The site on the DUF2384 domain-containing protein from Colwellia posed a mixed chemical problem. Its helices offered aromatic and aliphatic surfaces, while a glycine-rich tail placed exposed backbone beside a phenylalanine. A nanobody (VHH) binding there had to cover hydrophobic groups and supply hydrogen-bond partners within the same small area. All structures and binding outcomes described here were computed predictions, and none was measured experimentally.

Target sequence: MEKKDISSNYHKLEKCCGEFFDEKEKIYFFPLIASWAGSDRQAVSWFQNEKIPALGGKTGLEICRNNQMNDFLHYIRQIEYGGFS

Starting nanobody sequence: QVQLQESGGGTVQPGGSLKLSCSAAPEFTFSGYEVGWFRQAPGQEREFVAGIKIFTGRTYYADSVKGRFTISRDNAMNAVYLQMNSVKAEDTAVYYCAARRPLPRRGGSEREIYWGQGTQVTVSS

Co-folded model of the target and the binder:
Amino acid sequence: MEKKDISSNYHKLEKCCGEFFDEKEKIYFFPLIASWAGSDRQAVSWFQNEKIPALGGKTGLEICRNNQMNDFLHYIRQIEYGGFS
Amino acid sequence: QVQLQESGGGTVQPGGSLKLSCSAAPEFTFSGYEVGWFRQAPGQEREFVAGIKIFTGRTYYADSVKGRFTISRDNAMNAVYLQMNSVKAEDTAVYYCAARRPLPRRGGSEREIYWGQGTQVTVSS
């Protein structure tokens, strides 16, 4: 009965885009995106509205609706493992 | 505007240690940011020293300082530190704190790099 999963901790992201990610992916990416954007709500706004030049100027939502979730996840991993240099 | 303040610079002997601090105004938090230290010696370009992803804690270093310098964070103090051990003459420089968000926003991440004013470190024998 206890709510211990990632979906309850990131309710807005789950509602917005949870259908595109499996559980392991959500555990990794929801906290990252929410932190990078500032909050769960700001992460949703970024995912829906901010165009990503490296992905052809599409939003995260547009990428995922085109069944290109692997491209999106790869992009997120590149940000996390990149840096200033 | 994000305001960053470095402190802790000074004169240190070769082989010695020094700890630099980077703090931000109370209304700003480092949460979700990537923070780094850069340095610039006279007549040189500013070069990367060490970085930290605040949320995950992942750290990374320039080859010239690996094993000698350690970057760390203190969430309670809203601060980032650079512990400099086994310092060398070539570490003499002005050290700058830098912060940016990792996500692209309105035309790219370069416009989102915020810099402190710098703190002088002098390694002299």

Residues were numbered sequentially along each chain, without an antibody numbering scheme. In the starting model, binder CDR2 met target P31, L32, S35 and the stretch from I79 to F84, and CDR3 reached target W36, A37 and W46. Residues from all three CDRs and the framework gathered around target F84. Every mutation was made in the binder, on the best design so far.

## Mutant 1: P102L

Incorporating P102L in CDR3 was predicted to boost affinity. The proline had packed against target W36, and the leucine kept that contact while also reaching target I79. Binder L103 gained contact with target I33, although binder E34 lost its packing on target G83 and its hydrogen bond to the F84 backbone. The longer hydrophobic side chain probably helped by bridging the two helical residues. P102L was carried forward.

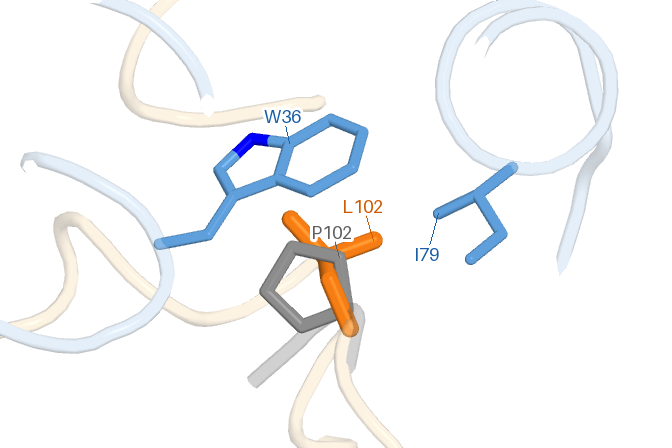
P102L is shown with the old side chain in gray, the new one in orange and target W36 and I79 in blue. In every panel, a dashed line is a polar contact in that particular model; the description keeps to bonds found in a majority of the models.

## Mutant 2: E34W

Modelling E34W in CDR1 suggested much poorer binding to the target. Like the glutamate, the tryptophan packed on target F84, but binder A98 lost contact with that ring and L103 with target I33. New hydrogen bonds from binder Y60 to the backbone of target E80 and G82 did not compensate. The bulky indole may have crowded the residues around F84, and the mutation was discarded.

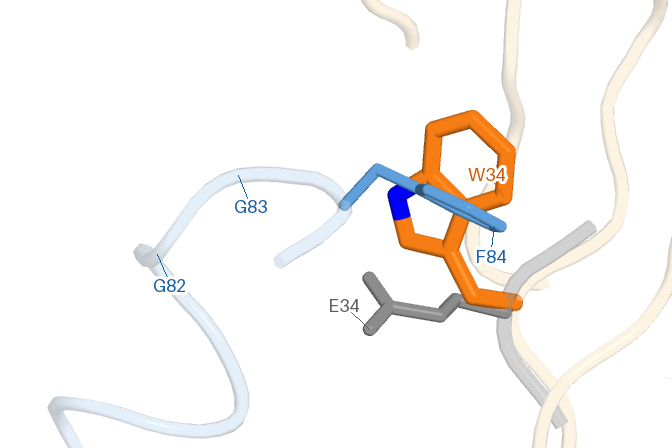
E34W is shown with target G82, G83 and F84.

## Mutant 3: K53T

K53T in CDR2, compared with the best design so far, produced far looser predicted binding. The lysine had donated hydrogen bonds to the backbone of target I79, E80 and G82, where a helix ends and carbonyl groups suit a positive charge. Threonine is short and neutral, so it probably could not serve this cluster. The mutant could not be placed reliably on the target, and K53 was retained.

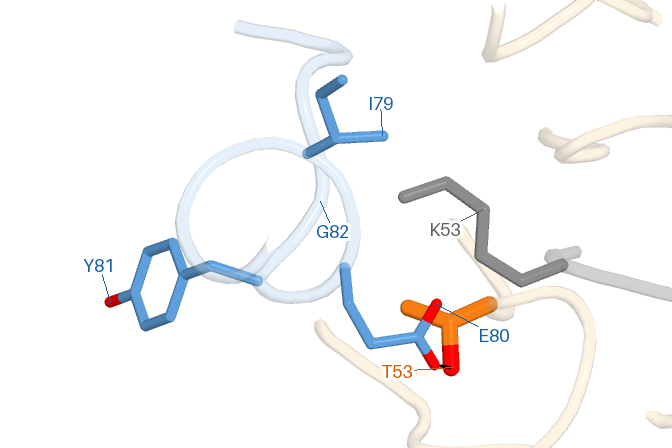
K53T is shown with target I79, E80, Y81 and G82.

## Mutant 4: R58L and P104R

The mutant combining R58L in CDR2 with P104R in CDR3 was classified by prediction as strongly affinity-reducing. Binder R58 had packed on target Y81. Binder P104 had lain against target W46 and P53, with its backbone hydrogen-bonded to W46. The pair removed a charge from one loop and put one against nonpolar rings in the other. No dependable binding arrangement emerged, the effects could not be separated, and neither mutation was kept.

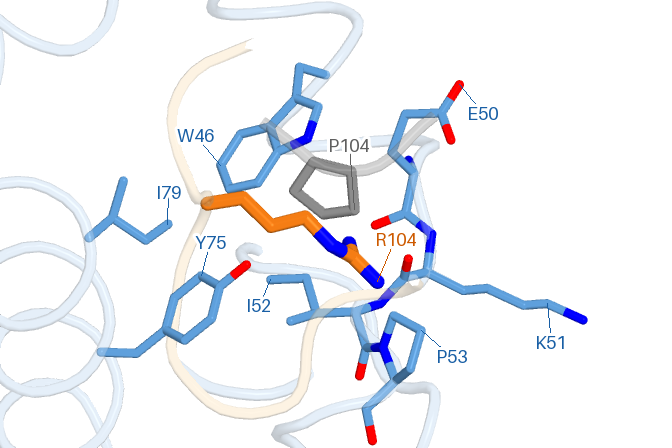
P104R is shown with the mutant laid onto the earlier design's pose, near target W46, I52 and P53.

## Mutant 5: V35F

For V35F in CDR1, computed binding to the target was higher. Both valine and phenylalanine only grazed target F84, so direct contact did not explain the gain. Elsewhere, binder S31 formed a hydrogen bond to target S35, and framework F48 packed on target S85. The larger ring may have acted indirectly, by adjusting how the nanobody presented nearby residues. V35F was carried forward alongside P102L.

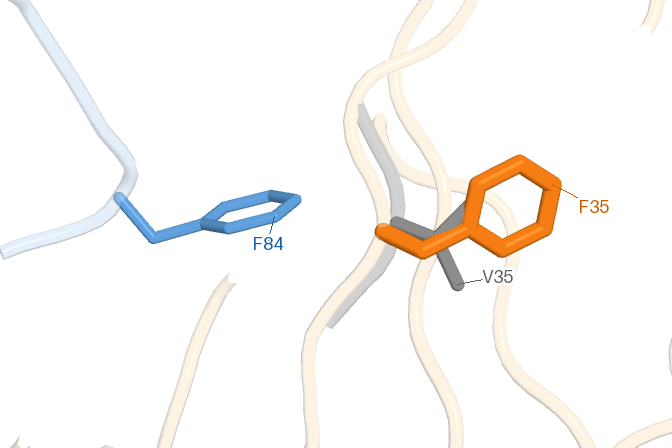
V35F is shown with target F84.

## Mutant 6: G32S and F55L

Introducing G32S in CDR1 together with F55L in CDR2 was expected to reduce affinity. The glycine had made only marginal contact, whereas the serine hydrogen-bonded to the backbone of target S35 and W36 and packed on W36. The leucine kept the phenylalanine's contacts with target L32 and S35 but missed P31. Binder S31 also lost its hydrogen bond to target S35. The new polar contacts were evidently insufficient, although this mutant alone could not assign the loss to either mutation. Both were set aside.

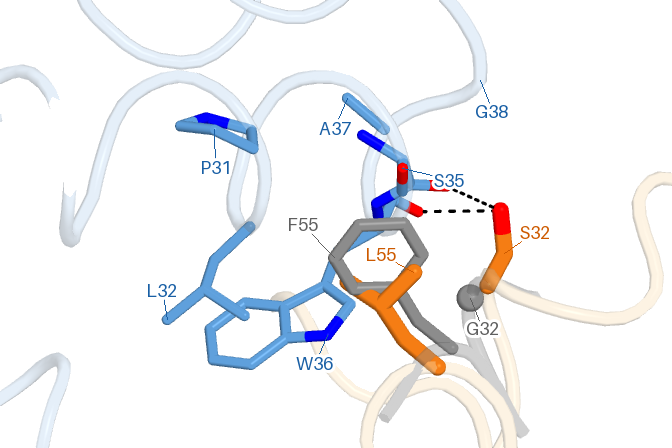
G32S and F55L are shown with target P31, L32, S35 and W36.

## Mutant 7: G32A

Evaluation of G32A suggested essentially unchanged binding in the model. The added methyl group packed on target W36, which the glycine had only brushed, and no other contacts changed. There appeared to be room for a small side chain here, but little to gain from it. The glycine remained.

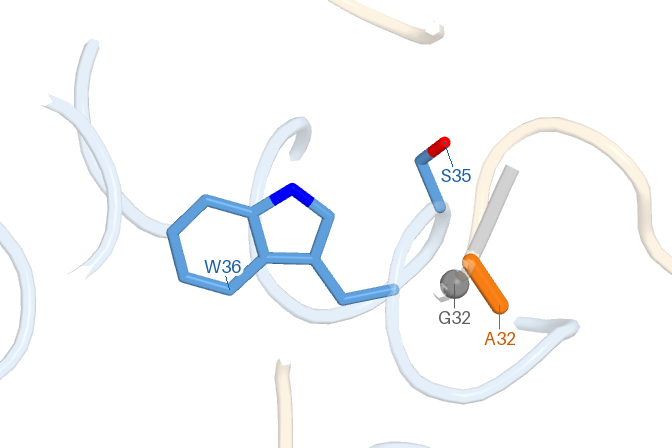
G32A is shown with target S35 and W36.

## Mutant 8: G36N and T56Y

G36N in CDR1 and T56Y in CDR2 together gave far looser predicted binding than the best design so far. Where the glycine had scarcely met target F84, the asparagine packed on it and hydrogen-bonded to its backbone. The tyrosine packed on target L32 and E80 but lacked the threonine's hydrogen bond to E80.

Neighbouring contacts also shifted. Binder F38 replaced F48 against target S85, and binder R58 lost its hydrogen bonds to the backbone of target Y81 and G82, although R58 and Y60 formed new ones with Y81. Either larger side chain could have disturbed the tail, and neither was adopted.

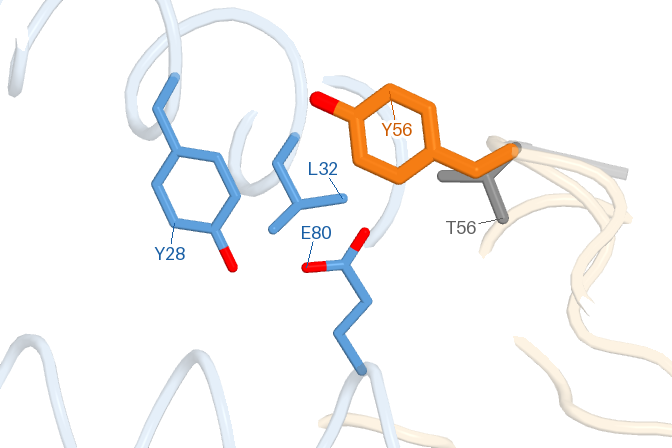
T56Y is shown with target Y28, L32 and E80.

## Mutant 9: G36Y

The prediction placed G36Y in the strongly affinity-reducing class. The tyrosine packed on target F84, but binder E34 lost its contact with that residue and F48 its contact with target S85. Binder R58 exchanged a hydrogen bond to the backbone of target E80 for a salt bridge with its side chain. The ring probably took up space that the tail needed, and the mutation was rejected.

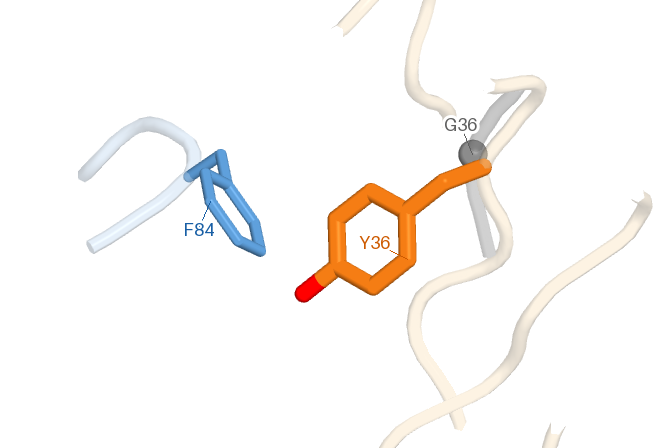
G36Y is shown with target F84.

## Mutant 10: G36R

For G36R, modelled binding was much lower. The arginine packed on target F84, as did binder Y60, but F48 again lost target S85, and R58 lost its bonds to the backbone of target Y81 and G82. Polar, aromatic and charged replacements had now all accompanied a large decline, the first in a double mutant. This suggested that the absence of a side chain at binder position 36 left room for F84. The glycine was kept.

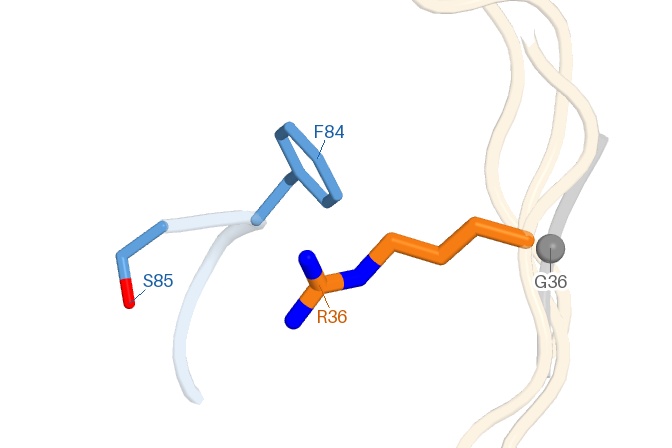
G36R is shown with target F84 and S85.

## Mutant 11: R58V

Incorporating R58V in CDR2 was predicted to lower affinity. The arginine had packed on target Y81 and hydrogen-bonded to the backbone of E80, Y81 and G82. Valine made no persistent contact, and binder T56 also stopped packing on target E80. Like leucine in the earlier double mutant, valine has no side-chain donor for these carbonyls, which plausibly explained the loss. R58 was retained.

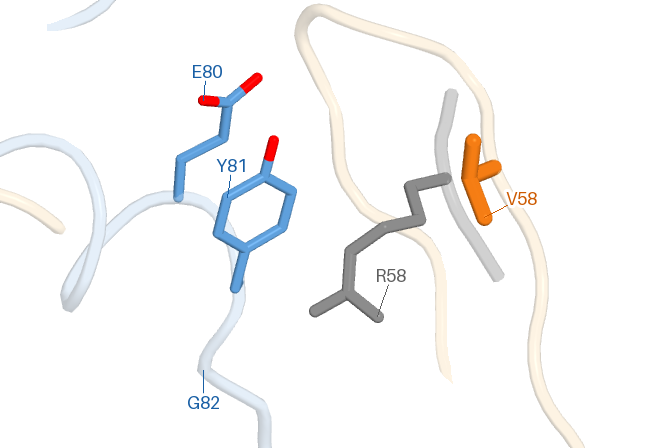
R58V is shown with target E80, Y81 and G82.

## Mutant 12: L103P

Modelling L103P in CDR3 pointed to poorer binding. The proline kept the leucine's contacts with target W36 and W46 but exchanged A37 for I79. Binder L102 lost target I79, and P104 packed there while losing its backbone hydrogen bond to target W46. Binder K53 gained packing on target E80, and the bonding between binder S31 and target S35 rearranged. Proline's constrained backbone may have shifted the loop out of its better fit, so L103 stayed.

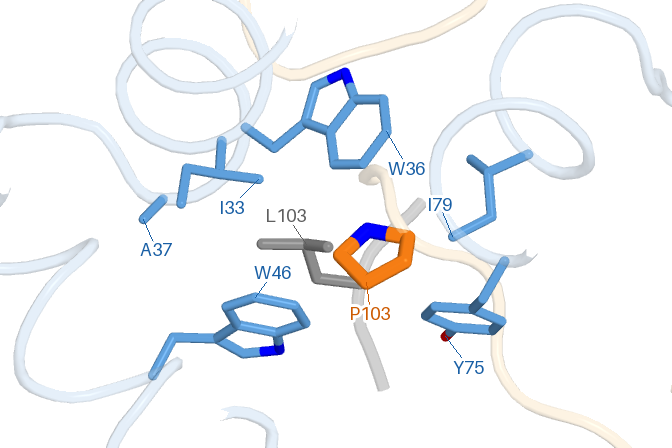
L103P is shown with target W36, A37, W46 and I79.

## Mutant 13: F55L

F55L alone, compared with the best design so far, produced looser computed binding. The leucine touched target L32, S35 and W36 but again missed P31. Binder S31 lost its hydrogen bond to target S35, and T56 its packing on target E80. F55L was therefore sufficient to cause a decline like that seen when it accompanied G32S. A flat aromatic ring probably covered this proline-containing surface better, and F55 was kept.

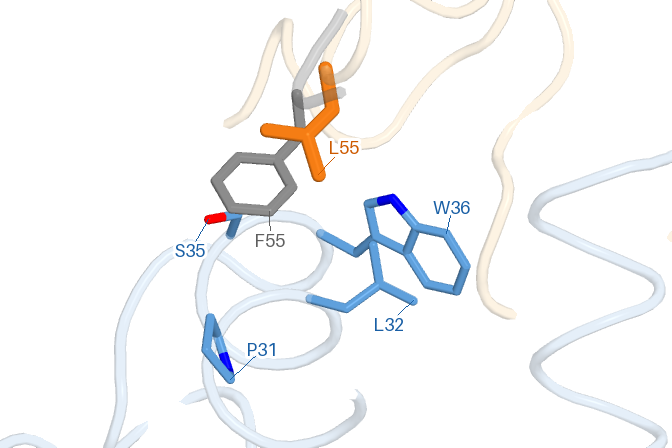
F55L is shown with target P31, L32, S35 and W36.

## Mutant 14: A99L and L102I

The CDR3 mutant carrying A99L and L102I was predicted to be strongly affinity-reducing. Position 99 remained at the margin of target F84 with either side chain. Isoleucine at 102 kept target W36 but lost I79, the contact that leucine had introduced. Binder S31 and F48 also lost their respective links to target S35 and S85. Branching closer to the backbone at 102 or added bulk at 99 could have been responsible, and both mutations were dropped.

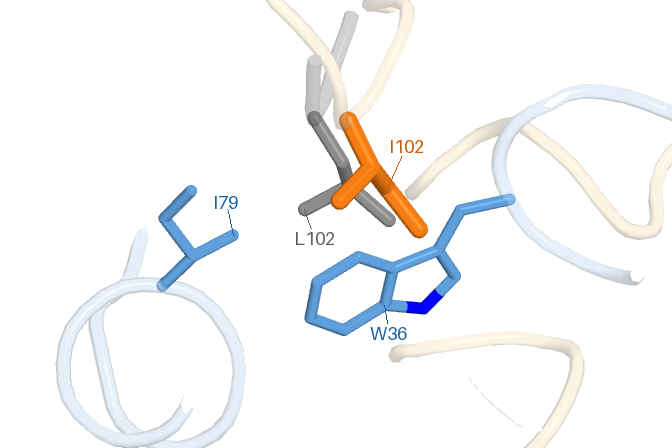
L102I is shown with target W36 and I79.

## Mutant 15: F28G and A98I

For F28G in CDR1 combined with A98I in CDR3, predicted binding was higher. Neither residue at position 28 made lasting contact with the target, while isoleucine at 98 packed on target F84 as alanine had. The larger side chain may have fitted the ring more closely, or the glycine may have relaxed CDR1. The contacts did not distinguish these explanations, and neither mutation was tested alone. Both were carried forward.

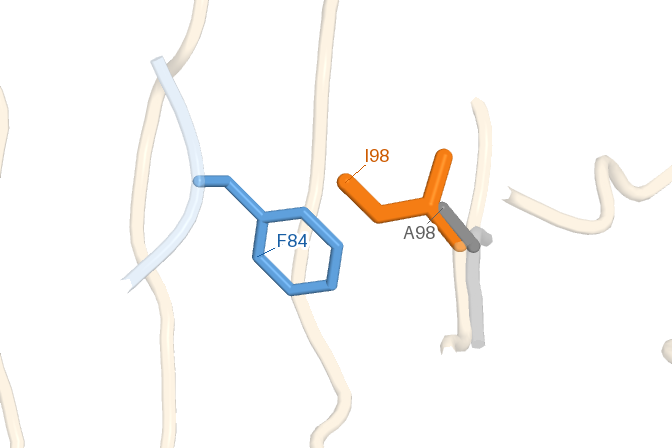
A98I is shown with target F84.

## Mutant 16: P104L

Incorporating P104L in CDR3 was expected to reduce affinity sharply. The proline had packed on target W46, I52 and P53, with a backbone hydrogen bond to W46, whereas the mutant yielded no trustworthy pose. Both leucine here and arginine in the earlier double mutant accompanied this loss of a defined complex. Proline's compact ring and fixed backbone therefore seemed to matter more than hydrophobicity alone, and P104 was retained.

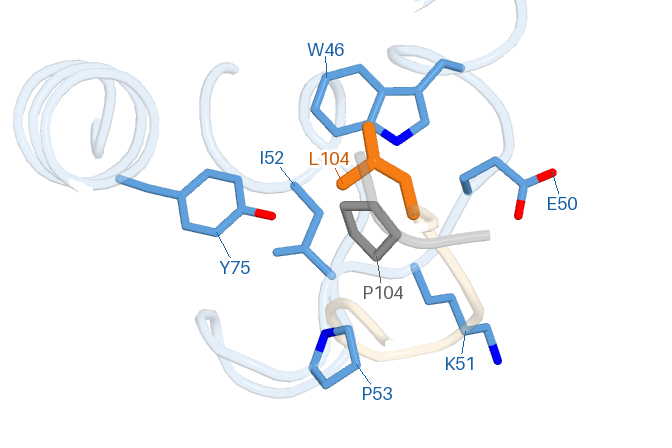
P104L is shown with the mutant laid onto the earlier design's pose, near target W46, I52 and P53.

## The resulting design and what the predictions favored

The best design overall was mutant 15, which carried F28G, V35F, A98I and P102L. It had a confidently modelled interface and was predicted to bind far better than the starting nanobody.

Final nanobody sequence: QVQLQESGGGTVQPGGSLKLSCSAAPEGTFSGYEFGWFRQAPGQEREFVAGIKIFTGRTYYADSVKGRFTISRDNAMNAVYLQMNSVKAEDTAVYYCIARRLLPRRGGSEREIYWGQGTQVTVSS

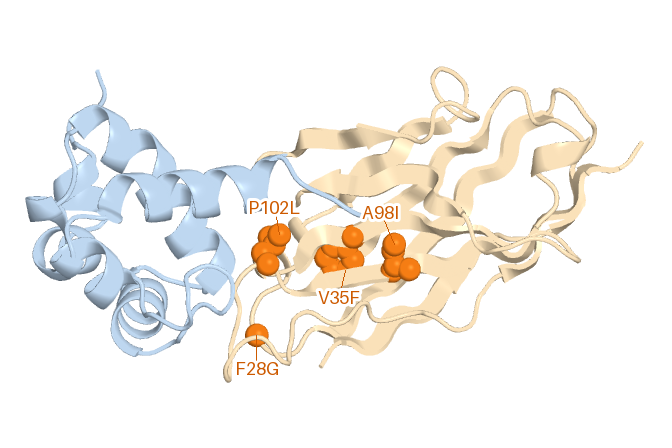
The whole final complex is shown with the target in pale blue, the binder in pale orange and the side chains that differ from the start as orange spheres.

At the helix end formed by target I79 to G82, the predictions favored long, positively charged hydrogen-bond donors, supplied by binder K53 and R58, with T56 bonding to target E80 beside them. On the hydrophobic surfaces they favored particular shapes: binder F55 over target P31 and L32, L102 between target W36 and I79, L103 against target W36, A37 and W46, and P104 against target W46, I52 and P53.

Target F84 was best accommodated by binder E34, F38, F48, I98, R100 and I113, with Y60 and R100 bonding to the tail's backbone and G36 leaving space. Binder F35 was favored despite little direct contact, and position 32 tolerated glycine or alanine. The changes to avoid were tryptophan at binder position 34, larger residues at 36, short uncharged residues at 53 or 58, leucine at 55, proline at 103 and replacement of P104. New contacts that displaced existing ones around target F84 generally came with weaker predicted binding.